# Shaping a nanobody against an archaeal DUF424 protein

The target was a DUF424 family protein, or possibly one domain of it, from a Candidatus Woesearchaeota archaeon. The binder was a 112-residue nanobody.

Target sequence: MNIKIHKTKFSTTVALCDSNLIGKILKDKNPEIKLSERFYKGEDLSEEKVIAILKGANSTNIVGEKSIRIALKAGVIDKENIRKIKGVPFAISIAL

Starting nanobody: EVQLVESGGGLVQAGGSLRLSCVASGISLDDDINAWYRQPPGNERDWVATIHGDRKTYADSVKGRFTVSRDNAKNTLYLQMNSLEPEDTATYYCWDYKGDIWGQGTLVTVSS

Folding the sequences together gives this model.
Amino acid sequence: MNIKIHKTKFSTTVALCDSNLIGKILKDKNPEIKLSERFYKGEDLSEEKVIAILKGANSTNIVGEKSIRIALKAGVIDKENIRKIKGVPFAISIAL
Amino acid sequence: EVQLVESGGGLVQAGGSLRLSCVASGISLDDDINAWYRQPPGNERDWVATIHGDRKTYADSVKGRFTVSRDNAKNTLYLQMNSLEPEDTATYYCWDYKGDIWGQGTLVTVSS
């Protein structure tokens, strides 16, 4: 899985995406979503390392079936927050 | 050469306390993500705690009992473990994100 850390002076956002989805455009009638490398391409890390990073984040942006499963296991998203575009699940969360 | 060295493990009675240390060399822990993991005997390695800047997070099983901290001047990560239970018996590892490197581990045994 591909994980990228976006740090600002006020918060940290972690983008987690299934590696095979990066660069793809998810076209449905509307909307269209691009899984850009700038936002999603970072380090390819194992699940155990990904969990530690997710748990430390202020917010998360999660895309793909494998990434969603891991984020659910880490407890950083809830099932009710999962949406789909063209069969691809995604979720955005804010941790307090 | 980049190294992480854990220390402070040992045998302790249930209800007791230990402080683990992880000394880094060849890499600065400042402005980094560090985590503690543990591997109970015969089980998979599990996440315990993460420190990133001022943010500290913990596994539910250790919340309220364990405290992660970092001393950047000493380039050392700590895990303060209080109210230890037999289920806390494990080899404890520190991990550094920037270096993607583990320490060798320190064994903690909690007896009842």
């Amino acid at each position: 899985m591909n994980i990228k850390i976006h740090k600002t002076k006020f918060s940290t956002t972690v983008a987690l995406c299934d590696s095979n989805l990066i660069g793809k455009i998810l076209k449905d009638k509307n909307p269209e979503i691009k899984l850009s490398e700038r936002f999603y391409k970072g380090e390819d890390l194992s699940e155990e390392k990904v969990i530690a990073i997710l748990k430390g984040a202020n917010s998360t942006n999660i895309v793909g079936e494998k990434s969603i499963r891991i984020a659910l296991k880490a407890g950083v998203i809830d099932k009710e927050n999962i949406r789909k575009i063209k069969g691809v699940p995604f979720a955005i969360s804010i941790a307090l | 050469e980049v190294q992480l060295v854990e220390s402070g493990g040992g045998l302790v009675q249930a209800g007791g306390s230990l402080r683990l240390s992880c000394v880094a060399s060849g890499i600065s822990l400042d402005d980094d993500i560090n985590a503690w993991y543990r591997q109970p005997p015969g089980n998979e390695r599990d996440w315990v705690a993460t420190i990133h800047g001022d943010r500290k997070t913990y596994a539910d099983s250790v919340k309220g009992r364990f405290t992660v901290s970092r001393d950047n001047a000493k380039n050392t990560l700590y895990l303060q473990m209080n109210s230890l239970e037999p289920e806390d018996t494990a080899t404890y590892y520190c991990w550094d994100y920037k270096g993607d490197i583990w320490g060798q581990g320190t064994l903690v045994t909690v007896s009842s």

The site centred on the target's helix from E48 to G56, flanked by strand residues I5, K7, T12, E43 and L45 and by nearby loops. Numbering runs sequentially along each chain, without an antibody scheme.

Every structure and outcome here was computed, and none was confirmed by experiment. Each step was compared with the parent sequence, the best design up to that point.

## 1. R55->S and Y97->H

Binder R55, in CDR2, lay against target G56 and A57. Binder Y97, in CDR3, covered target I5, E43, L45 and I53.

Should this pair be adopted, the model predicted, the target would be held about equally tightly. The parent stayed. S55 only grazed target G56, while H97 left target I5 and L45 but hydrogen-bonded to E43. That bond may have offset the lost packing.

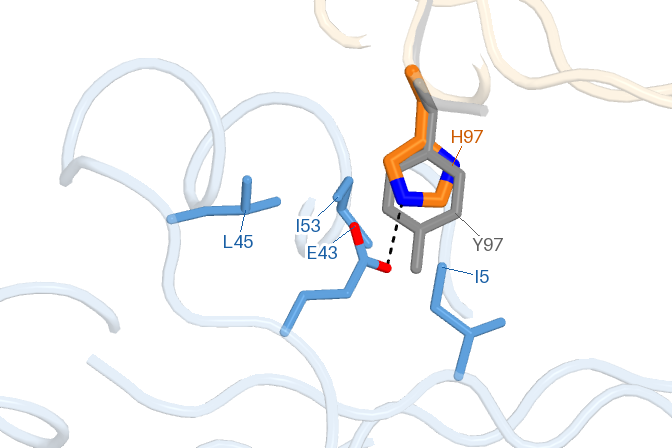
Y97->H beside target I5, E43, L45 and I53, with the old side chain gray, the new one orange and target residues blue. Only one of the repeated predictions is pictured each time, with dashes for its possible hydrogen bonds; the description keeps to bonds found in a majority of the models.

## 2. A35->K and R55->G

Binder A35, in CDR1, made slight contact with target A52, while binder R55 rested on target G56 and A57.

Swapping in both left a far weaker predicted binder, with no reliable pose. Lysine may have been too large beside the helix, or glycine may have loosened CDR2.

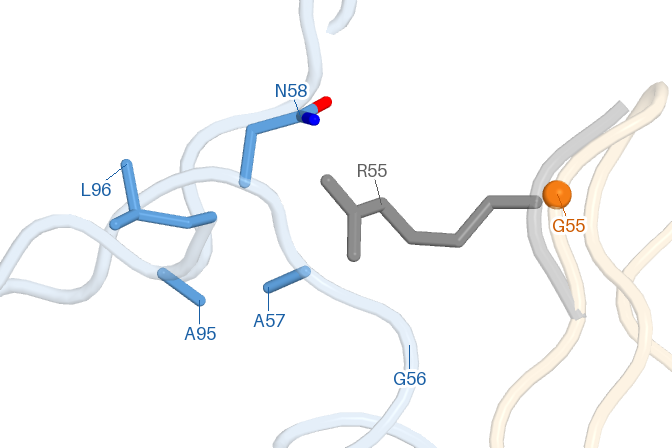
R55->G laid onto the parent's pose, near target G56, A57 and N58.

## 3. D31->P and D100->E

Both binder aspartates formed salt bridges: D31 in CDR1 with target K7, and D100 in CDR3 with target K49.

The short version: likely much worse binding, as predicted. The model could not place the variant confidently. Proline removed one charge and glutamate moved the other outward, so either could have been responsible.

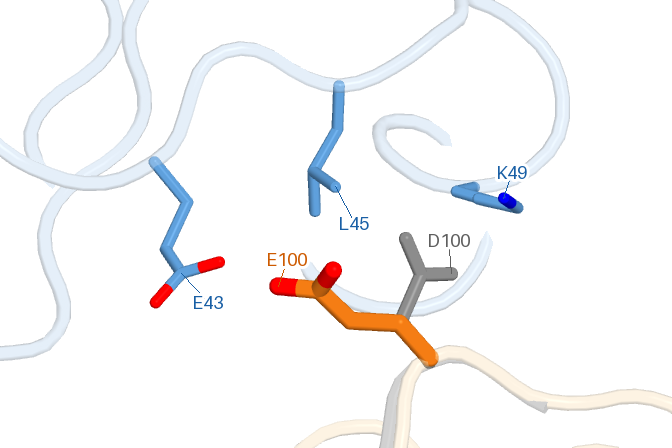
D100->E laid onto the parent's pose, near target E43, L45 and K49.

## 4. I33->L and T50->F

Binder I33 touched target I53, and binder T50 hydrogen-bonded to the backbone of target A52.

The binder bearing both substitutions was predicted to stick far worse than the parent, and its placement was uncertain. Phenylalanine lacks a hydroxyl and might have crowded the helix, although the leucine could also have contributed.

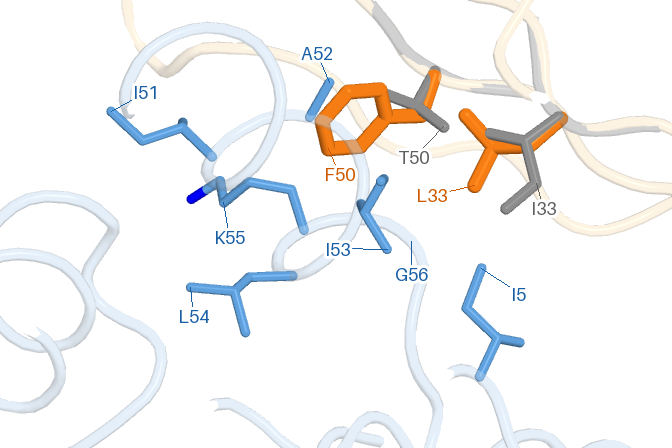
T50->F and I33->L laid onto the parent's pose, near target A52, I53 and K55.

## 5. R55->V and T57->Q

Binder R55 contacted target G56 and A57. Nearby, binder T57 leaned on target K55 and hydrogen-bonded to its backbone.

With these in place, the binder fell far below the parent in the prediction, yielding no dependable pose. The longer glutamine may have missed the backbone that threonine reached, but its effect was not separated from valine's.

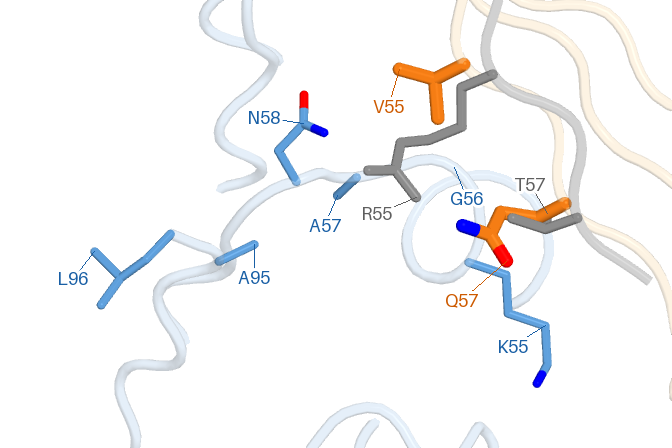
R55->V and T57->Q near target K55, G56 and A57.

## 6. D32->S and Y97->K

Binder D32 had no consistent target contact. Binder Y97 spanned target I5, L45, I53 and E43.

Should the pair be adopted, the target was expected to be held more tightly, and this became the parent sequence. K97 kept the hydrophobic contacts and formed a salt bridge with target E43, while S32 still made no lasting contact. Binder H52 also gained a hydrogen bond to the backbone of target G56. Lysine's carbon chain and charged tip plausibly suited this mixed patch, though serine may have helped indirectly.

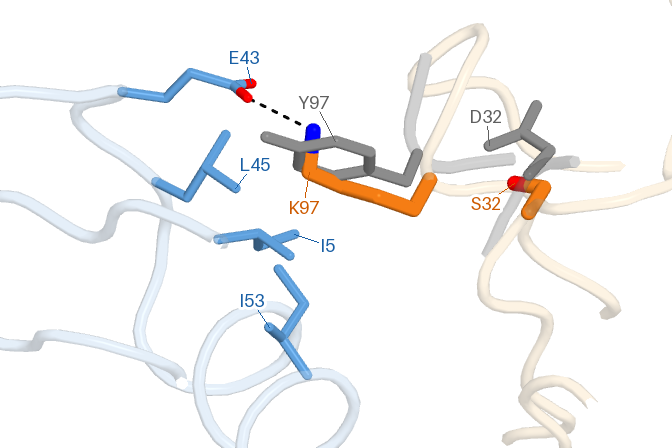
Y97->K and D32->S, with target I5, E43, L45 and I53.

## 7. R55->W

In the new parent, binder R55 hydrogen-bonded to the backbone of target K55 and A57 and rested on G56.

Swapping in tryptophan gave an about equally good predicted binder, so arginine stayed. W55 kept the bond to target K55, lost the one to A57, and lay against G56, N58 and A95. Broader packing apparently balanced the lost bond.

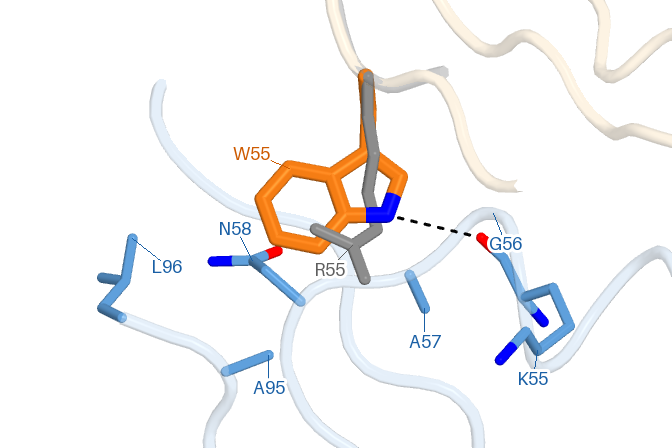
R55->W beside target K55, G56, A57, N58 and A95.

## 8. D31->W and R55->H

Binder D31 held target K7 through a salt bridge and a backbone hydrogen bond. Binder R55 bonded to the backbone of target K55 and A57.

In short, the prediction was much worse binding, without a trustworthy pose. Since position 55 had tolerated serine and tryptophan, suspicion fell more on the bulky, uncharged W31, though neither substitution was tested alone.

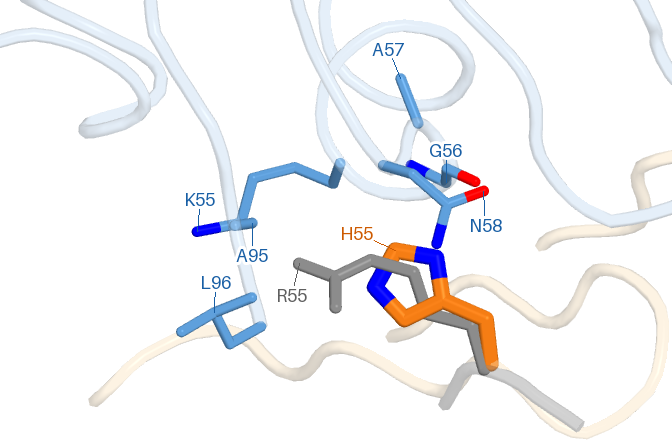
R55->H laid onto the parent's pose, near target K55, G56 and A57.

## 9. K97->M

Binder K97 lay across target I5, L45 and I53 and paired with E43.

The binder bearing methionine stuck far worse than the parent in the model. M97 still touched target I5 and I53 but lost L45 and the salt bridge. Methionine resembles lysine in shape, which suggested that the charged tip mattered and that a flexible hydrophobic chain was not enough.

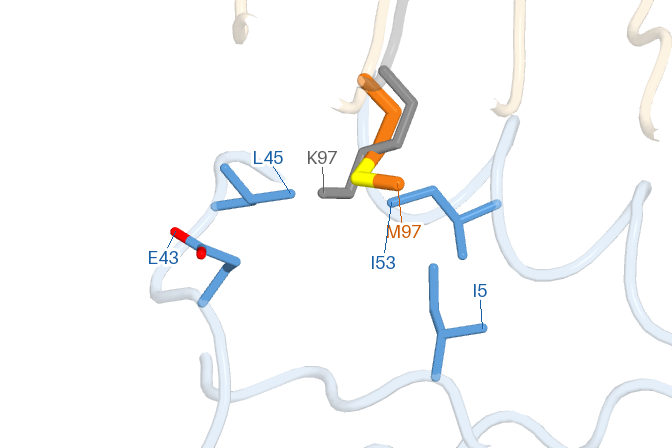
K97->M beside target I5, E43, L45 and I53.

## 10. D100->N

Binder D100 formed a salt bridge with target K49.

With asparagine in place, the binder was predicted to underperform the parent by a wide margin, and no convincing pose emerged. This substitution preserved size while removing charge, pointing to the salt bridge as an important anchor.

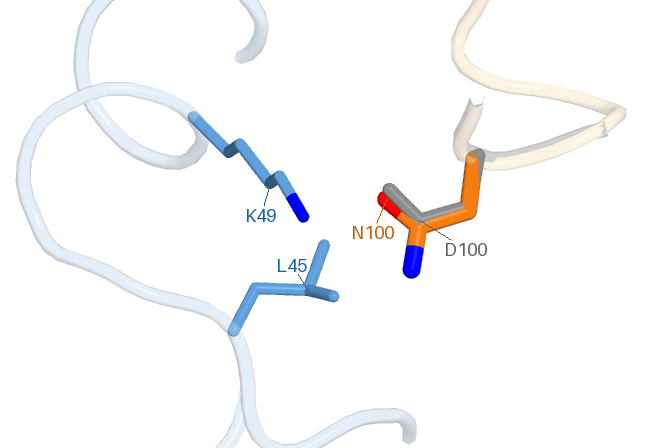
D100->N laid onto the parent's pose, near target L45 and K49.

## 11. D31->P

Binder D31 engaged target K7 through both its side chain and its backbone.

Should proline be adopted, the target was expected to be held far more weakly. P31 made no consistent contact, and binder H52 and R55 lost their bonds to the backbone of target G56 and K55, respectively. Besides removing the charge, proline may have reshaped CDR1 and disturbed how CDR2 sat.

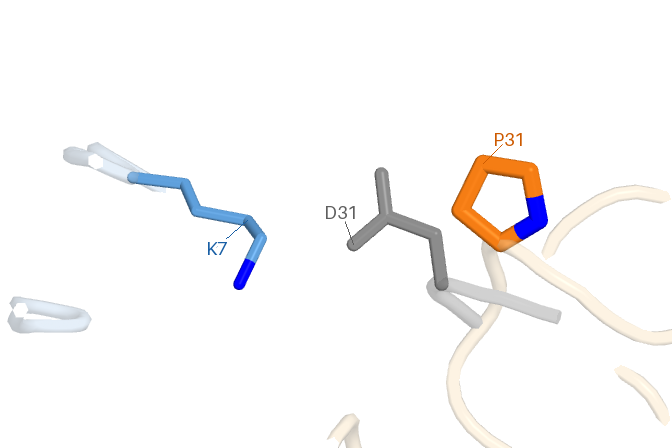
D31->P beside target K7.

## 12. H52->N

Binder H52, in CDR2, touched target T12 and hydrogen-bonded to the backbone of target G56.

Swapping in asparagine produced a stronger predicted binder, which became the parent sequence. N52 kept the backbone bond and added hydrogen bonds to target K7 and T12. A compact amide, both donor and acceptor, seemed to fit this polar spot. The gain came even though binder D31 lost its salt bridge and binder I33 lost contact with target I53.

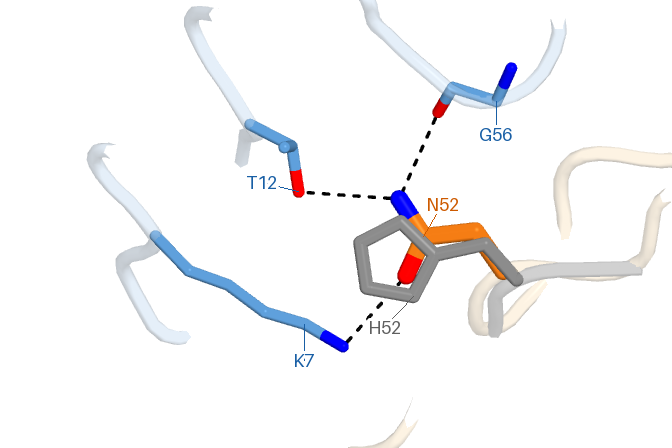
H52->N among target K7, T12 and G56.

## 13. T50->S and N52->F

Binder T50 bonded to the backbone of target A52 and touched K55. Binder N52 bonded to target K7, T12 and G56.

The short version: much poorer predicted binding. S50 only brushed target A52, and F52 lay against target T12, I53 and G56 without hydrogen bonds. Binder R55 and T57 also lost their bonds to the backbone of target K55. Hydrophobic contact apparently could not replace this network, though the two substitutions were not separated.

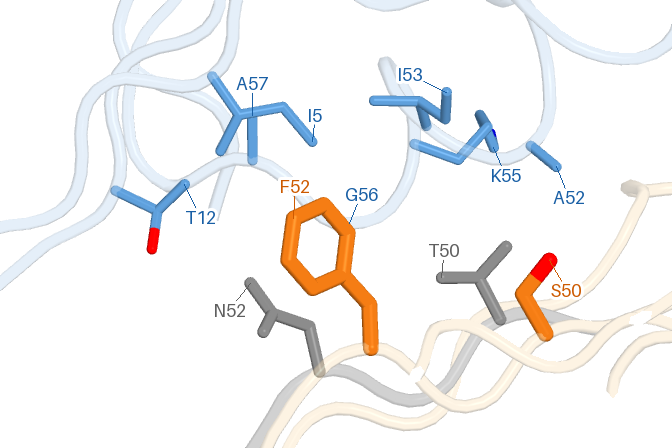
N52->F and T50->S near target T12, A52, I53 and G56.

## 14. S32->N and W95->L

Binder S32 just grazed target K7. Binder W95, in CDR3, covered target K49, A52 and I53 on the helix.

The binder bearing this pair was modelled as sticking far worse than the parent, with no reliable placement. Leucine probably covered too little of the helix, although an effect of N32 could not be excluded.

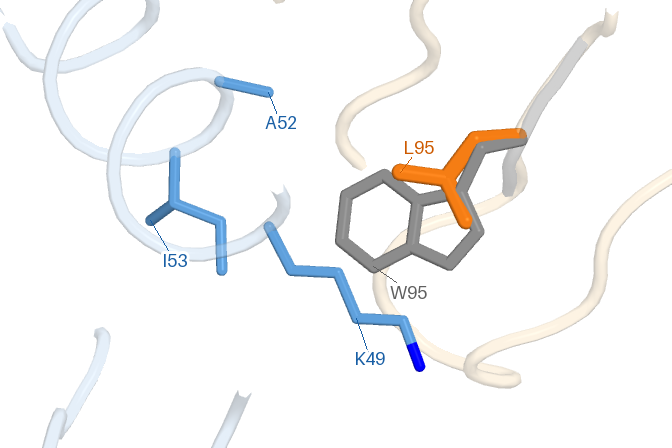
W95->L laid onto the parent's pose, near target K49, A52 and I53.

## 15. W95->N

Here binder W95, the ring over target K49, A52 and I53, was changed alone.

With asparagine in place, the binder trailed far behind the parent in the prediction and had no settled pose. Both replacements tried here were smaller and nonaromatic, consistent with a need for a broad hydrophobic surface.

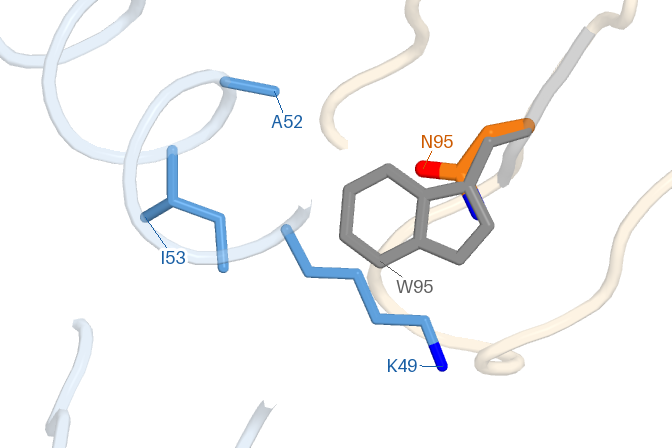
W95->N laid onto the parent's pose, near target K49, A52 and I53.

## 16. G53->N

Binder G53, in CDR2, had no lasting contact with the target.

Should asparagine be adopted, the model indicated, the target would be held more tightly. This became the parent sequence. N53 hydrogen-bonded to target K7, apparently giving that lysine another partner beside binder N52 without costing other contacts.

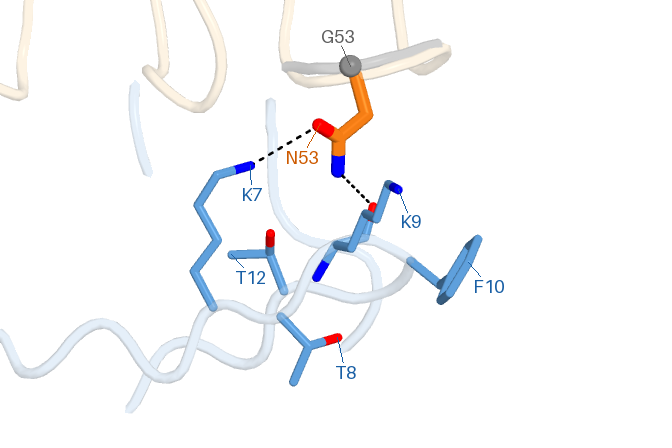
G53->N near target K7, T8, K9 and T12.

## 17. N53->D and K97->S

Binder N53 bonded to target K7, while binder K97 covered target I5, L45 and I53 and paired with E43.

Swapping in both left a weaker predicted binder, so the parent stayed. D53 formed a salt bridge with target K7, but S97 touched only target I53. The losses at position 97 probably outweighed any benefit from aspartate, whose own effect remained unknown.

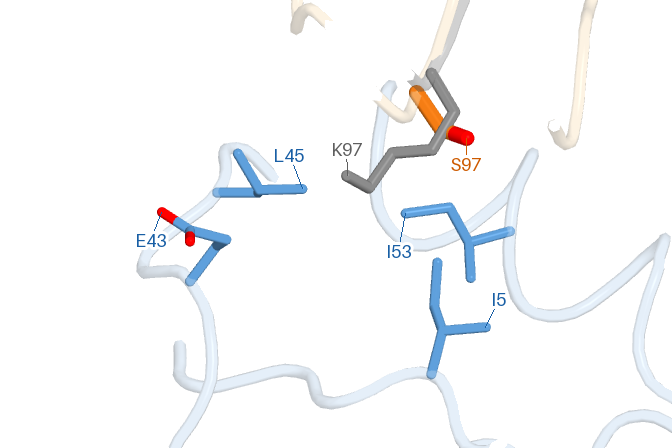
K97->S beside target I5, E43, L45 and I53.

## 18. T57->S and D100->E

Binder T57 touched target K55 and bonded to its backbone. Binder D100 paired with target K49.

In brief, binding was predicted to be much worse, with no credible pose. Both substitutions were conservative, but serine lacks threonine's methyl group and glutamate reaches farther than aspartate. Glutamate had also featured in step 3, hinting that length mattered, though it was never tested alone.

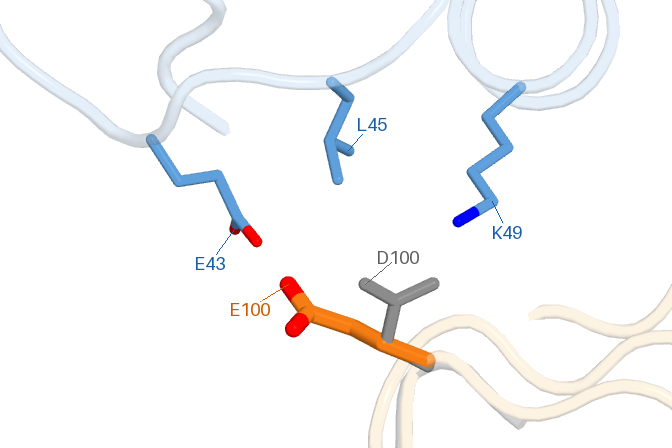
D100->E laid onto the parent's pose, near target E43, L45 and K49.

## What this target wants from a binder

The best design came from step 16 and carried D32->S, H52->N, G53->N and Y97->K. Its predicted binding was far better than that of the start, with a confidently modelled interface.

Final nanobody: EVQLVESGGGLVQAGGSLRLSCVASGISLDDSINAWYRQPPGNERDWVATINNDRKTYADSVKGRFTVSRDNAKNTLYLQMNSLEPEDTATYYCWDKKGDIWGQGTLVTVSS

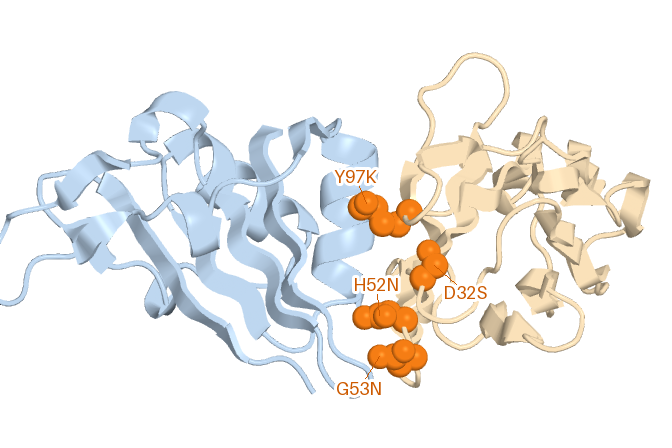
The final complex, with the target pale blue, the binder pale orange and side chains that differ from the start as orange spheres.

Along the target's helix, the predictions favored aromatic cover, with binder W95 over target K49, A52 and I53. The binder's framework residues Y37, W47 and W102 added packing, and its R45 paired with target E48, though these four were never varied.

In CDR3, they favored matched charges: binder D100 against target K49, and binder K97 reaching across the hydrophobic patch to target E43. In CDR2, they favored compact hydrogen-bonding side chains, with binder N52 and N53 engaging target K7, and binder T50 and T57 meeting the target's backbone. Binder position 55 accepted either arginine or tryptophan.

The predictions argued against neutralizing binder D100, replacing K97 with methionine, shrinking W95 or putting proline at position 31. On evidence from paired substitutions only, they also discouraged phenylalanine at binder positions 50 and 52 and glutamate at 100.